The target was an archaeal DsrE family protein.

Target sequence: MCGKLLVVILSGDDQYKVQWGLRLALNSYRHPYGEKLVDDVKVLLFGLGCSIVNPKMPYYEKFKERINALTDASVEVATCVSIVKQINLEEESKVLGIKLVHASVYTSQCVSEGYTIMTF

Starting nanobody, numbered sequentially rather than by an antibody scheme: QVQLVESGGGLVQAEGSLRLSCLVSGDVFNVLFMGWYRQAPGKQREFVARIWSDGDADYADSVRGRFTISKDNSKKTLYLQMGSLQPEDTAVYYCRLNARGAYWGQGTQVTVSS

Backbone model:
Amino acid sequence: MCGKLLVVILSGDDQYKVQWGLRLALNSYRHPYGEKLVDDVKVLLFGLGCSIVNPKMPYYEKFKERINALTDASVEVATCVSIVKQINLEEESKVLGIKLVHASVYTSQCVSEGYTIMTF
Amino acid sequence: QVQLVESGGGLVQAEGSLRLSCLVSGDVFNVLFMGWYRQAPGKQREFVARIWSDGDADYADSVRGRFTISKDNSKKTLYLQMGSLQPEDTAVYYCRLNARGAYWGQGTQVTVSS
Repeated sequence: MCGKLLVVILSGDDQYKVQWGLRLALNSYRHPYGEKLVDDVKVLLFGLGCSIVNPKMPYYEKFKERINALTDASVEVATCVSIVKQINLEEESKVLGIKLVHASVYTSQCVSEGYTIMTF
Repeated sequence: QVQLVESGGGLVQAEGSLRLSCLVSGDVFNVLFMGWYRQAPGKQREFVARIWSDGDADYADSVRGRFTISKDNSKKTLYLQMGSLQPEDTAVYYCRLNARGAYWGQGTQVTVSS
């Protein structure tokens, strides 16, 4: 039985944590050599992680590239709707294929469905 | 193999309406979302509308209130109802399906004349 992984990106001000967290999510879902490593992977942008879709971020193009790779692979990427409304990044999130969710409900659902949570 | 075939494009006068269809063939499991994107000449492909597996829909700000995305699971078909069309909506429209990978259709041309 393969597991299920929820990667939470919290440290939006730490480009290395953001990029490695997004990379781990993709590689756990779609290993380059074919075999899947887990049954499902989801990514939640929360806290400062919600801001990584801001085009004014210093590493935005790298973050966008990684998010696009995740959505192209059909890894669900979600963000906290309350935070993105406060910081006016709702449209930027939608354009990148990110689902707007209520973070407390979303994480509770993942726990009830047996996801292992990792934070970056 | 999964295939997506768009239809319903064409030439329409400004303020007119069109309905695009996207037929899904092949075995598809665990659909994350389906959606519509468009590409005008000389521009990058842009997001238009998306419907998630739970039925939630997202729209680009430029089409909100004019376009409606929907699906008919029994017919394996995705729809885009386009109303109040403007010349700026002229583009090739692509169907997209995400289910452990992304699938794209070949596109259907929509041309809105003034």

All structures and binding effects here were model predictions, and experiments might show something different.

The first design carried G101D in the binder's CDR3, where the glycine's backbone hydrogen-bonded to target S74. The predicted binding verdict was strongly unfavorable. The model could not place the variant reliably, perhaps because the new carboxylate was repelled by the target's nearby D72.

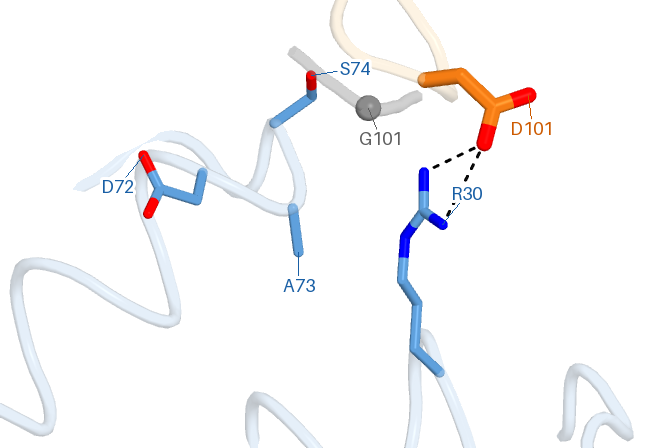
G101D is shown with target R30, D72, A73 and S74, with the old side chain in gray, the new one in orange and target residues in blue. Dashes in these pictures mark polar contacts in a single prediction; the text follows the consensus of the predictions, so the two can differ.

Next came D58N in CDR2, where the aspartate rested against target K94. The effect on predicted binding was sharply negative, and no dependable complex emerged. Asparagine keeps the shape but drops the charge, so an attraction to the lysine may have been lost.

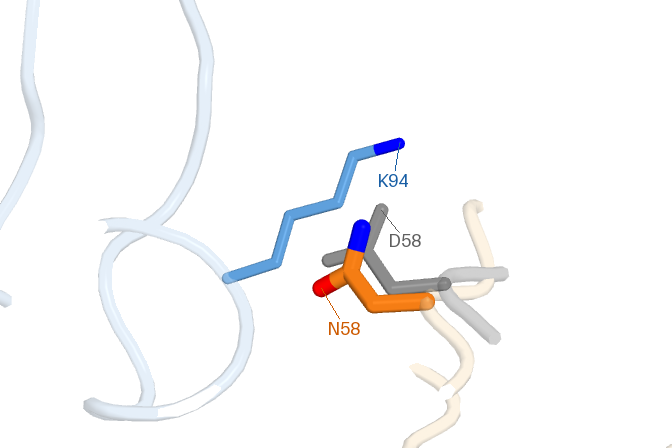
D58N is shown with target K94.

L32R replaced a CDR1 leucine that lay against target S74 and E76. This variant showed a large loss of predicted affinity. Its position on the target was uncertain, and the bulky guanidinium group may have been hard to accommodate.

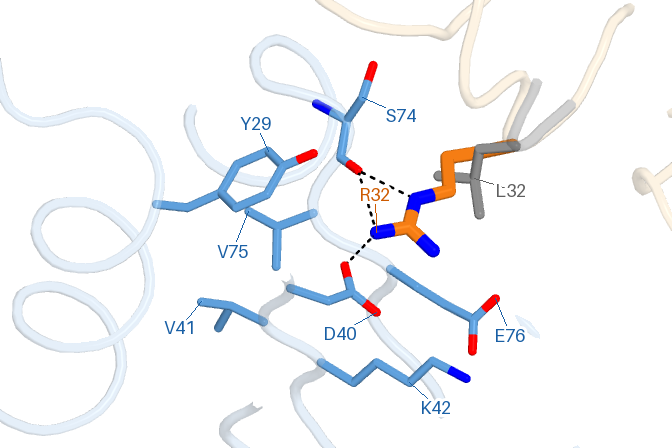
L32R is shown with target Y29, D40, V41, K42, S74, V75 and E76.

G101Y returned to the glycine whose backbone bonded to target S74. Carrying it, the binder was predicted to bind worse than the current lead, still the starting nanobody. The tyrosine only grazed target R30 and S74, and binder R100 lost its hydrogen bond and packing with target Y29. The ring seemed to disturb the loop while offering little in return.

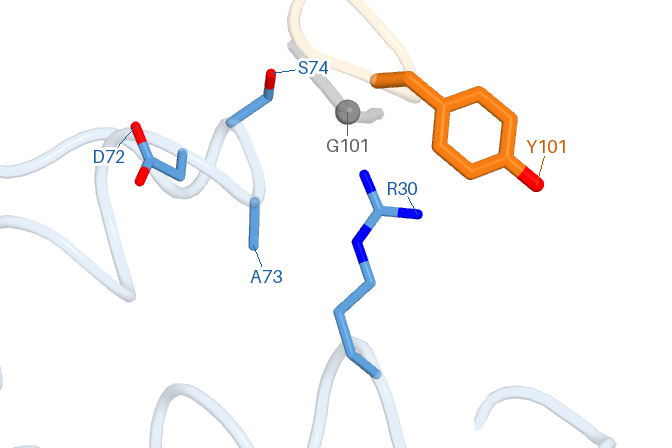
G101Y is shown with target R30, D72, A73 and S74.

N98Y altered a CDR3 asparagine that hydrogen-bonded to target S74 and the backbone of T71. The computed verdict was heavily unfavorable. No credible binding mode was found, plausibly because a large ring could not reproduce the small amide's bonds.

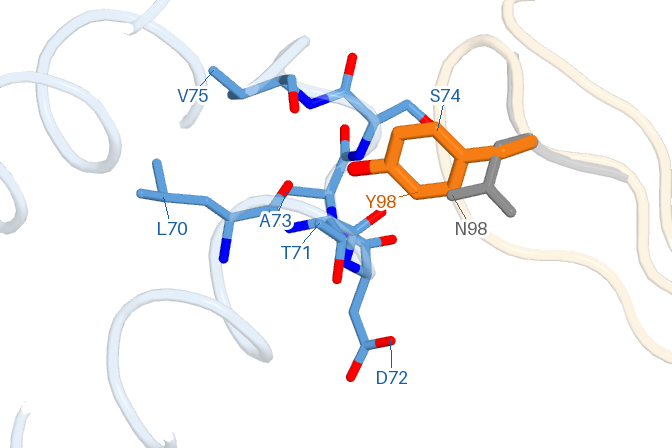
N98Y, laid onto the earlier design's pose, is shown with target L70, T71, D72, A73, S74 and V75.

The following design combined L32Y, R50Q and R100W. Binder L32 had touched target S74 and E76, while R50 in CDR2 had bonded to the backbone of target K94 and leaned on G97. R100 in CDR3 had bonded to target Y29 and the D39 backbone while lying against K36. The joint effect on modelled binding was strongly negative. The complex was too uncertain to interpret, and no single substitution could be blamed.

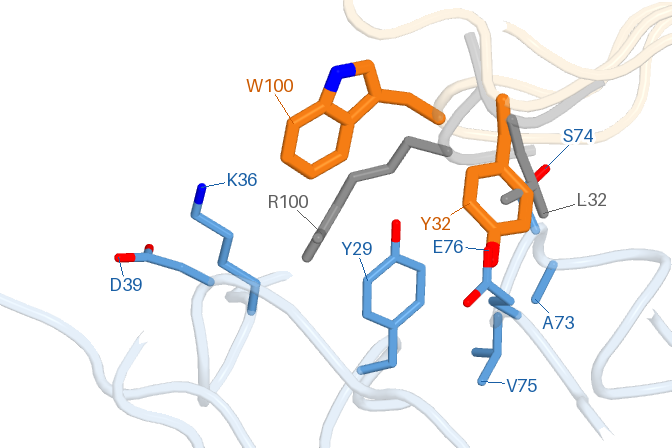
R100W and L32Y, laid onto the earlier design's pose, are shown with target Y29, K36, D39, A73, S74, V75 and E76.

D58W, Y59D and N98L also came together. Binder D58 had rested on target K94, its CDR2 neighbor Y59 had brushed target E91 and K94, and N98 had bonded to target T71 and S74. Predicted affinity fell steeply, with no trustworthy placement. Leucine cannot make the amide's hydrogen bonds, but the other substitutions may have mattered as much.

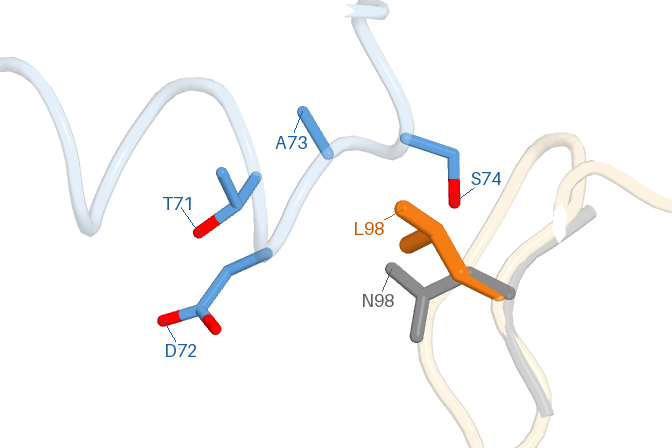
N98L, laid onto the earlier design's pose, is shown with target T71, D72, A73 and S74.

R100G removed the arginine that bonded to target Y29 and D39 but also sat near the like-charged K36. With this substitution, the binder was expected to bind better, and it became the current lead. The glycine's backbone hydrogen-bonded to target S74, and binder F33 in CDR1 came to rest on target T71. Relief from repulsion and a more flexible backbone probably outweighed the lost side-chain contacts.

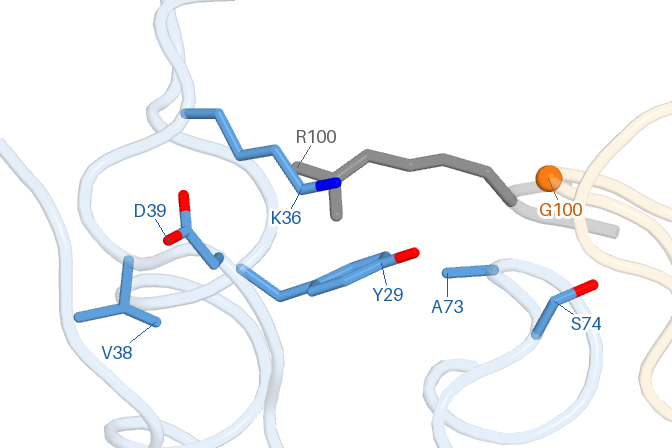
R100G is shown with target Y29, K36, V38, D39, A73 and S74.

D58N was then tried on this new background, where the aspartate still lay against target K94. The predicted verdict was unfavorable. The asparagine made only glancing contact with the lysine, again suggesting that the negative charge had helped.

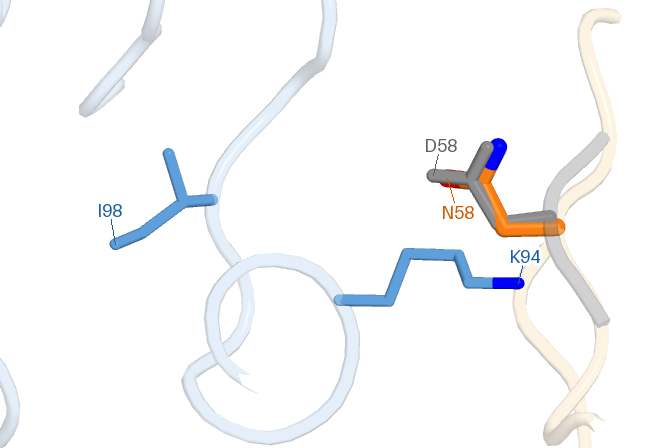
D58N is shown with target K94 and I98.

N98D changed the asparagine that now bonded to the backbone of target T71. Its effect on computed binding was severely negative, and the model settled on no reliable arrangement. Aspartate is similar in size but cannot donate a side-chain hydrogen bond to a carbonyl. Together with N98Y, this pointed to a need for the amide itself.

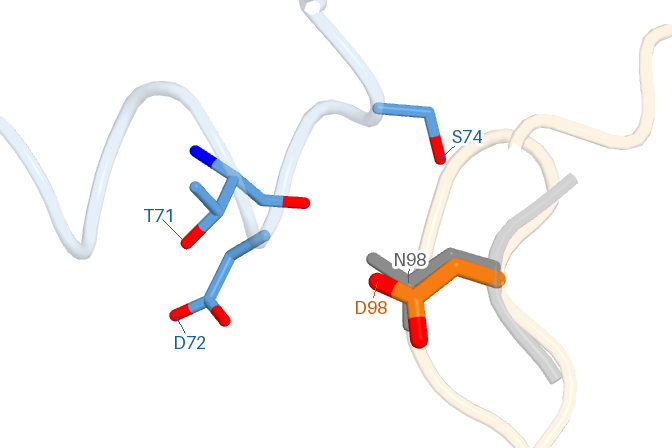
N98D is shown with target T71, D72 and S74.

A99D replaced a CDR3 alanine whose backbone bonded to target S74. The variant suffered a large drop in predicted affinity and could not be positioned with any certainty. A carboxylate may have been costly to bury where the loop pressed against the target.

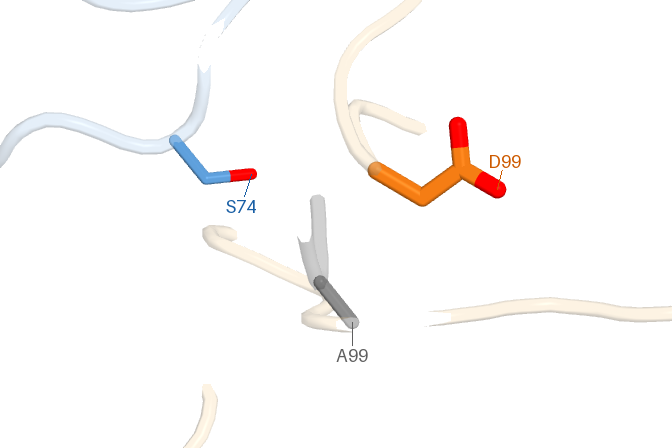
A99D is shown with target S74.

Another design combined L32K, D58N and Y59L. Binder L32 had lain against target S74 and E76, D58 had touched target K94, and Y59 had bonded to that lysine through its backbone. Carrying all three, the binder was predicted to outperform the current lead and took its place.

Binder K32 formed a salt bridge with target D40, bonded to the S74 backbone and lay against that serine. N58 and L59 preserved their predecessors' contacts. Binder F33 left target T71, and framework R64 was no longer near the like-charged target K94. The salt bridge was an appealing explanation, but no variant isolated it. The contacts did not explain why lysine was accepted where arginine had not been, or why D58N was tolerated in this company.

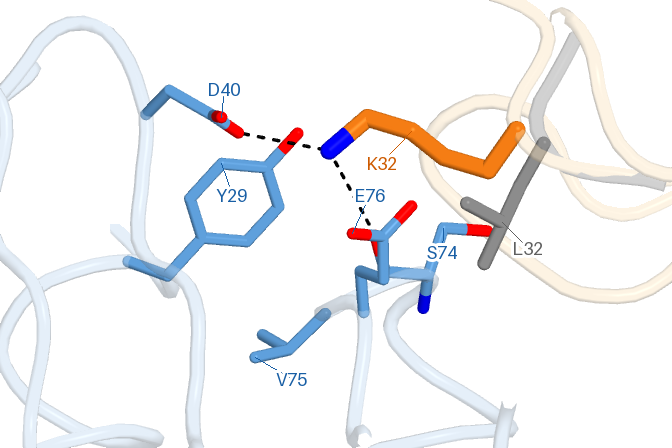
L32K is shown with target Y29, D40, S74, V75 and E76.

G100I put a branched side chain on the glycine whose backbone bonded to target S74. The modelled verdict was unfavorable. The isoleucine lost that bond and merely skimmed target R30, suggesting that the loop needed glycine's compactness or flexibility here.

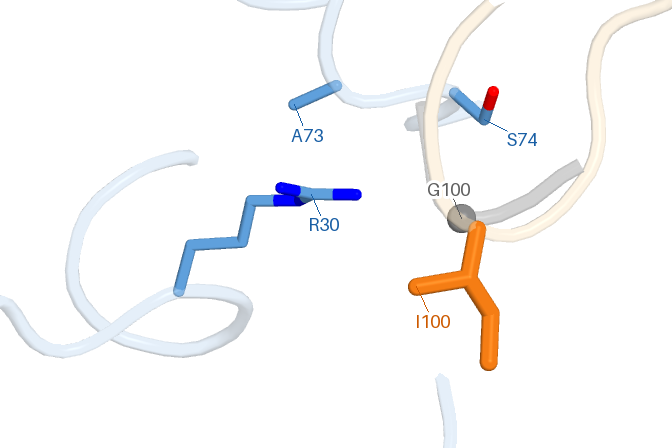
G100I is shown with target R30, A73 and S74.

R50L replaced the arginine that bonded to the backbone of target K94 and leaned on G97. The effect on predicted binding was positive, making this design the current lead. Leucine gave up the hydrogen bond but kept the G97 contact. Binder F33 settled against target T71 and S74, and binder W52 reached target E76, although binder K32 lost its hold on S74. A shorter, nonpolar side chain may have allowed a closer fit while removing positive charge near target K94.

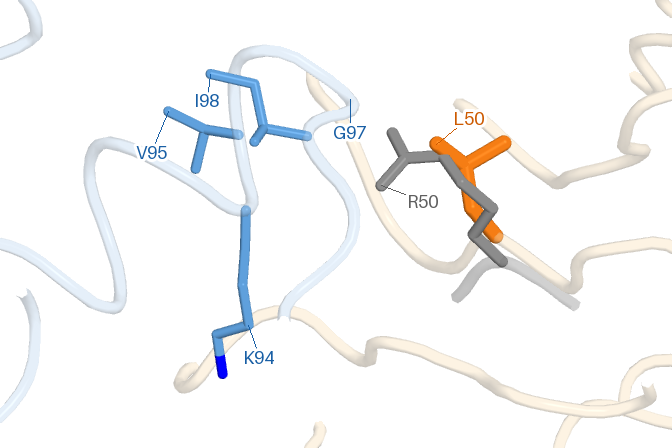
R50L is shown with target K94, V95, G97 and I98.

G100I was repeated on the updated lead, whose glycine still bonded to target S74. This time the loss of predicted affinity was large. Isoleucine made only faint contact with target A73 and S74, and binder N98 lost a bond to the backbone of target D72. The disturbance apparently spread along the loop.

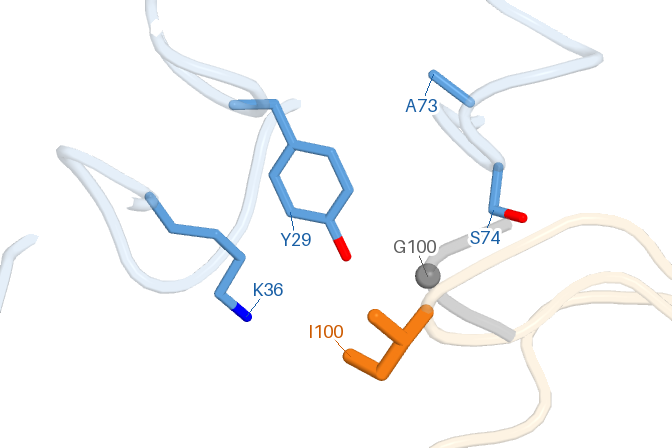
G100I is shown with target Y29, K36, A73 and S74.

D54E lengthened a CDR2 aspartate that formed a salt bridge with target K99. Carrying it, the binder was expected to bind far worse than the current lead, and no convincing complex was obtained. Since the charge was unchanged, the extra methylene may have misplaced the carboxylate or unsettled the loop.

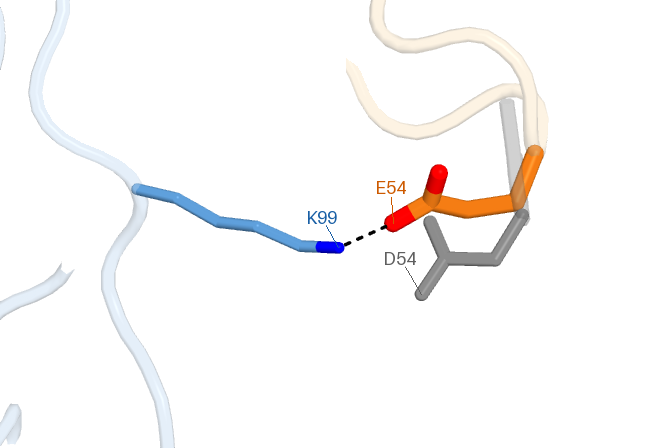
D54E is shown with target K99.

G101R revisited the other CDR3 glycine with a backbone bond to target S74. The predicted verdict was favorable, and this design became the current lead. Arginine retained the backbone bond, while binder K32 gained a hydrogen bond to target Y29 and again touched S74. The position evidently had room for a side chain. A flexible, positive one may have suited the neighborhood of target D72 better than aspartate or tyrosine, although no salt bridge appeared and those substitutions had been made on an earlier background.

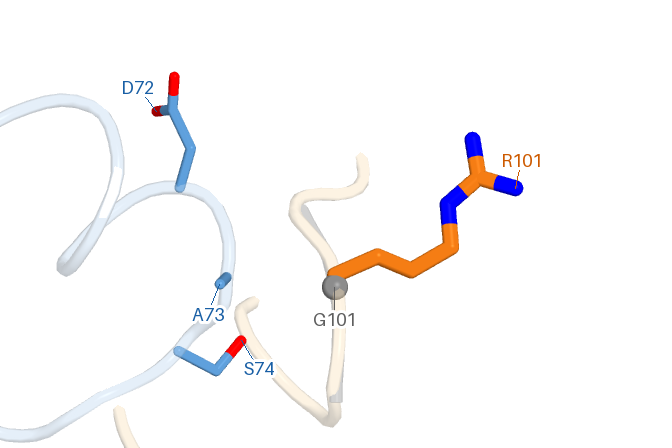
G101R is shown with target D72, A73 and S74.

K32F, W52D and R96N were introduced together. Binder K32 had engaged target Y29, D40 and S74, and W52 in CDR2 had covered target E76, I98 and K99. R96 in CDR3 had bonded to the target's T71 backbone and formed a salt bridge with D72. The effect on computed binding was strongly negative, leaving the binder's placement unresolved. Losing charge pairs and a broad aromatic surface at once was a likely cause, but their shares could not be separated.

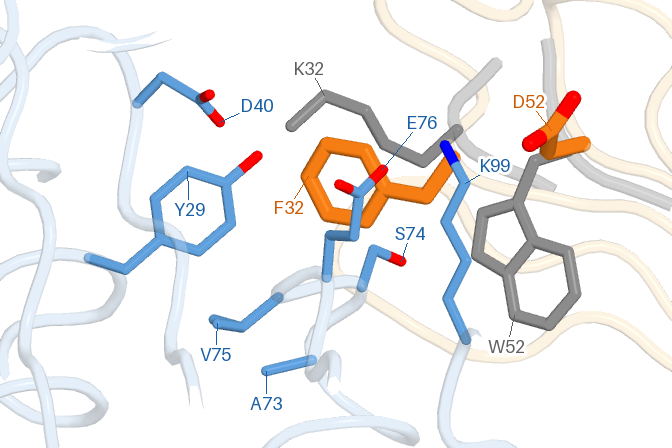
K32F and W52D, laid onto the earlier design's pose, are shown with target Y29, D40, A73, S74, V75, E76 and K99.

L50P changed the leucine resting on target G97. Predicted affinity dropped sharply, and the model found no secure fit. Proline restricts the backbone and lacks an amide hydrogen, so it may have distorted the strand leading into the CDR2 loop.

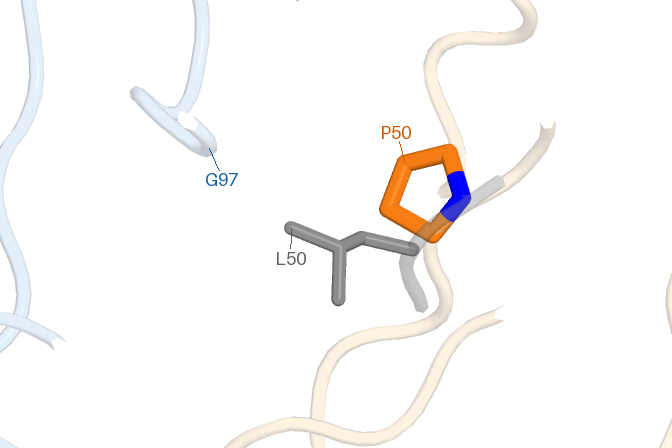
L50P is shown with target G97.

The best design overall carried L32K, R50L, D58N, Y59L, R100G and G101R. It was predicted to bind far better than the starting nanobody, with a confidently modelled interface.

Its sequence was: QVQLVESGGGLVQAEGSLRLSCLVSGDVFNVKFMGWYRQAPGKQREFVALIWSDGDANLADSVRGRFTISKDNSKKTLYLQMGSLQPEDTAVYYCRLNAGRAYWGQGTQVTVSS

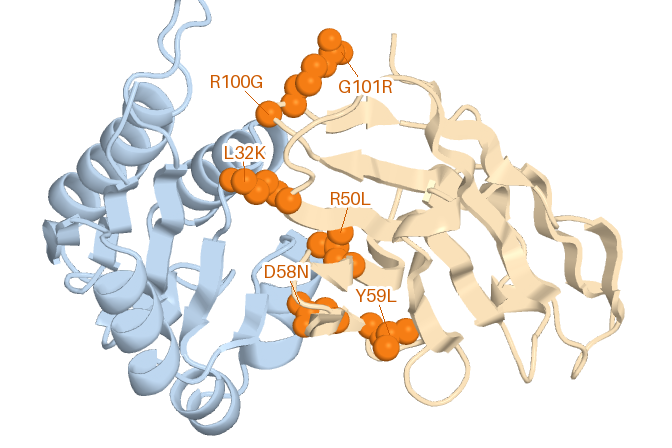
The whole final complex is shown with the target in pale blue, the binder in pale orange and the side chains that differ from the start as orange spheres.

The predictions favored a binder whose CDR3 lay closely along target T71 to S74. The backbone of binder residues 99 to 101 bonded to target S74, and that of A102 to target D72, while binder R96 supplied a salt bridge to D72. This loop did best with asparagine at 98, alanine at 99, glycine at 100 and arginine at 101. Beside it, binder K32 paired with target D40, though its benefit was never tested alone.

Around target K94 to K99, the predictions favored a nonpolar leucine at binder position 50 and the short aspartate at 54, supported by aromatic contacts from binder F47 and W52. Binder N58 and L59 were accepted alongside K32, but D58N alone lowered predicted binding. The changes to avoid were acidic side chains at binder 98, 99 or 101, tyrosine at 98 or 101, isoleucine at 100, arginine at 32, proline at 50 and a longer acid at 54.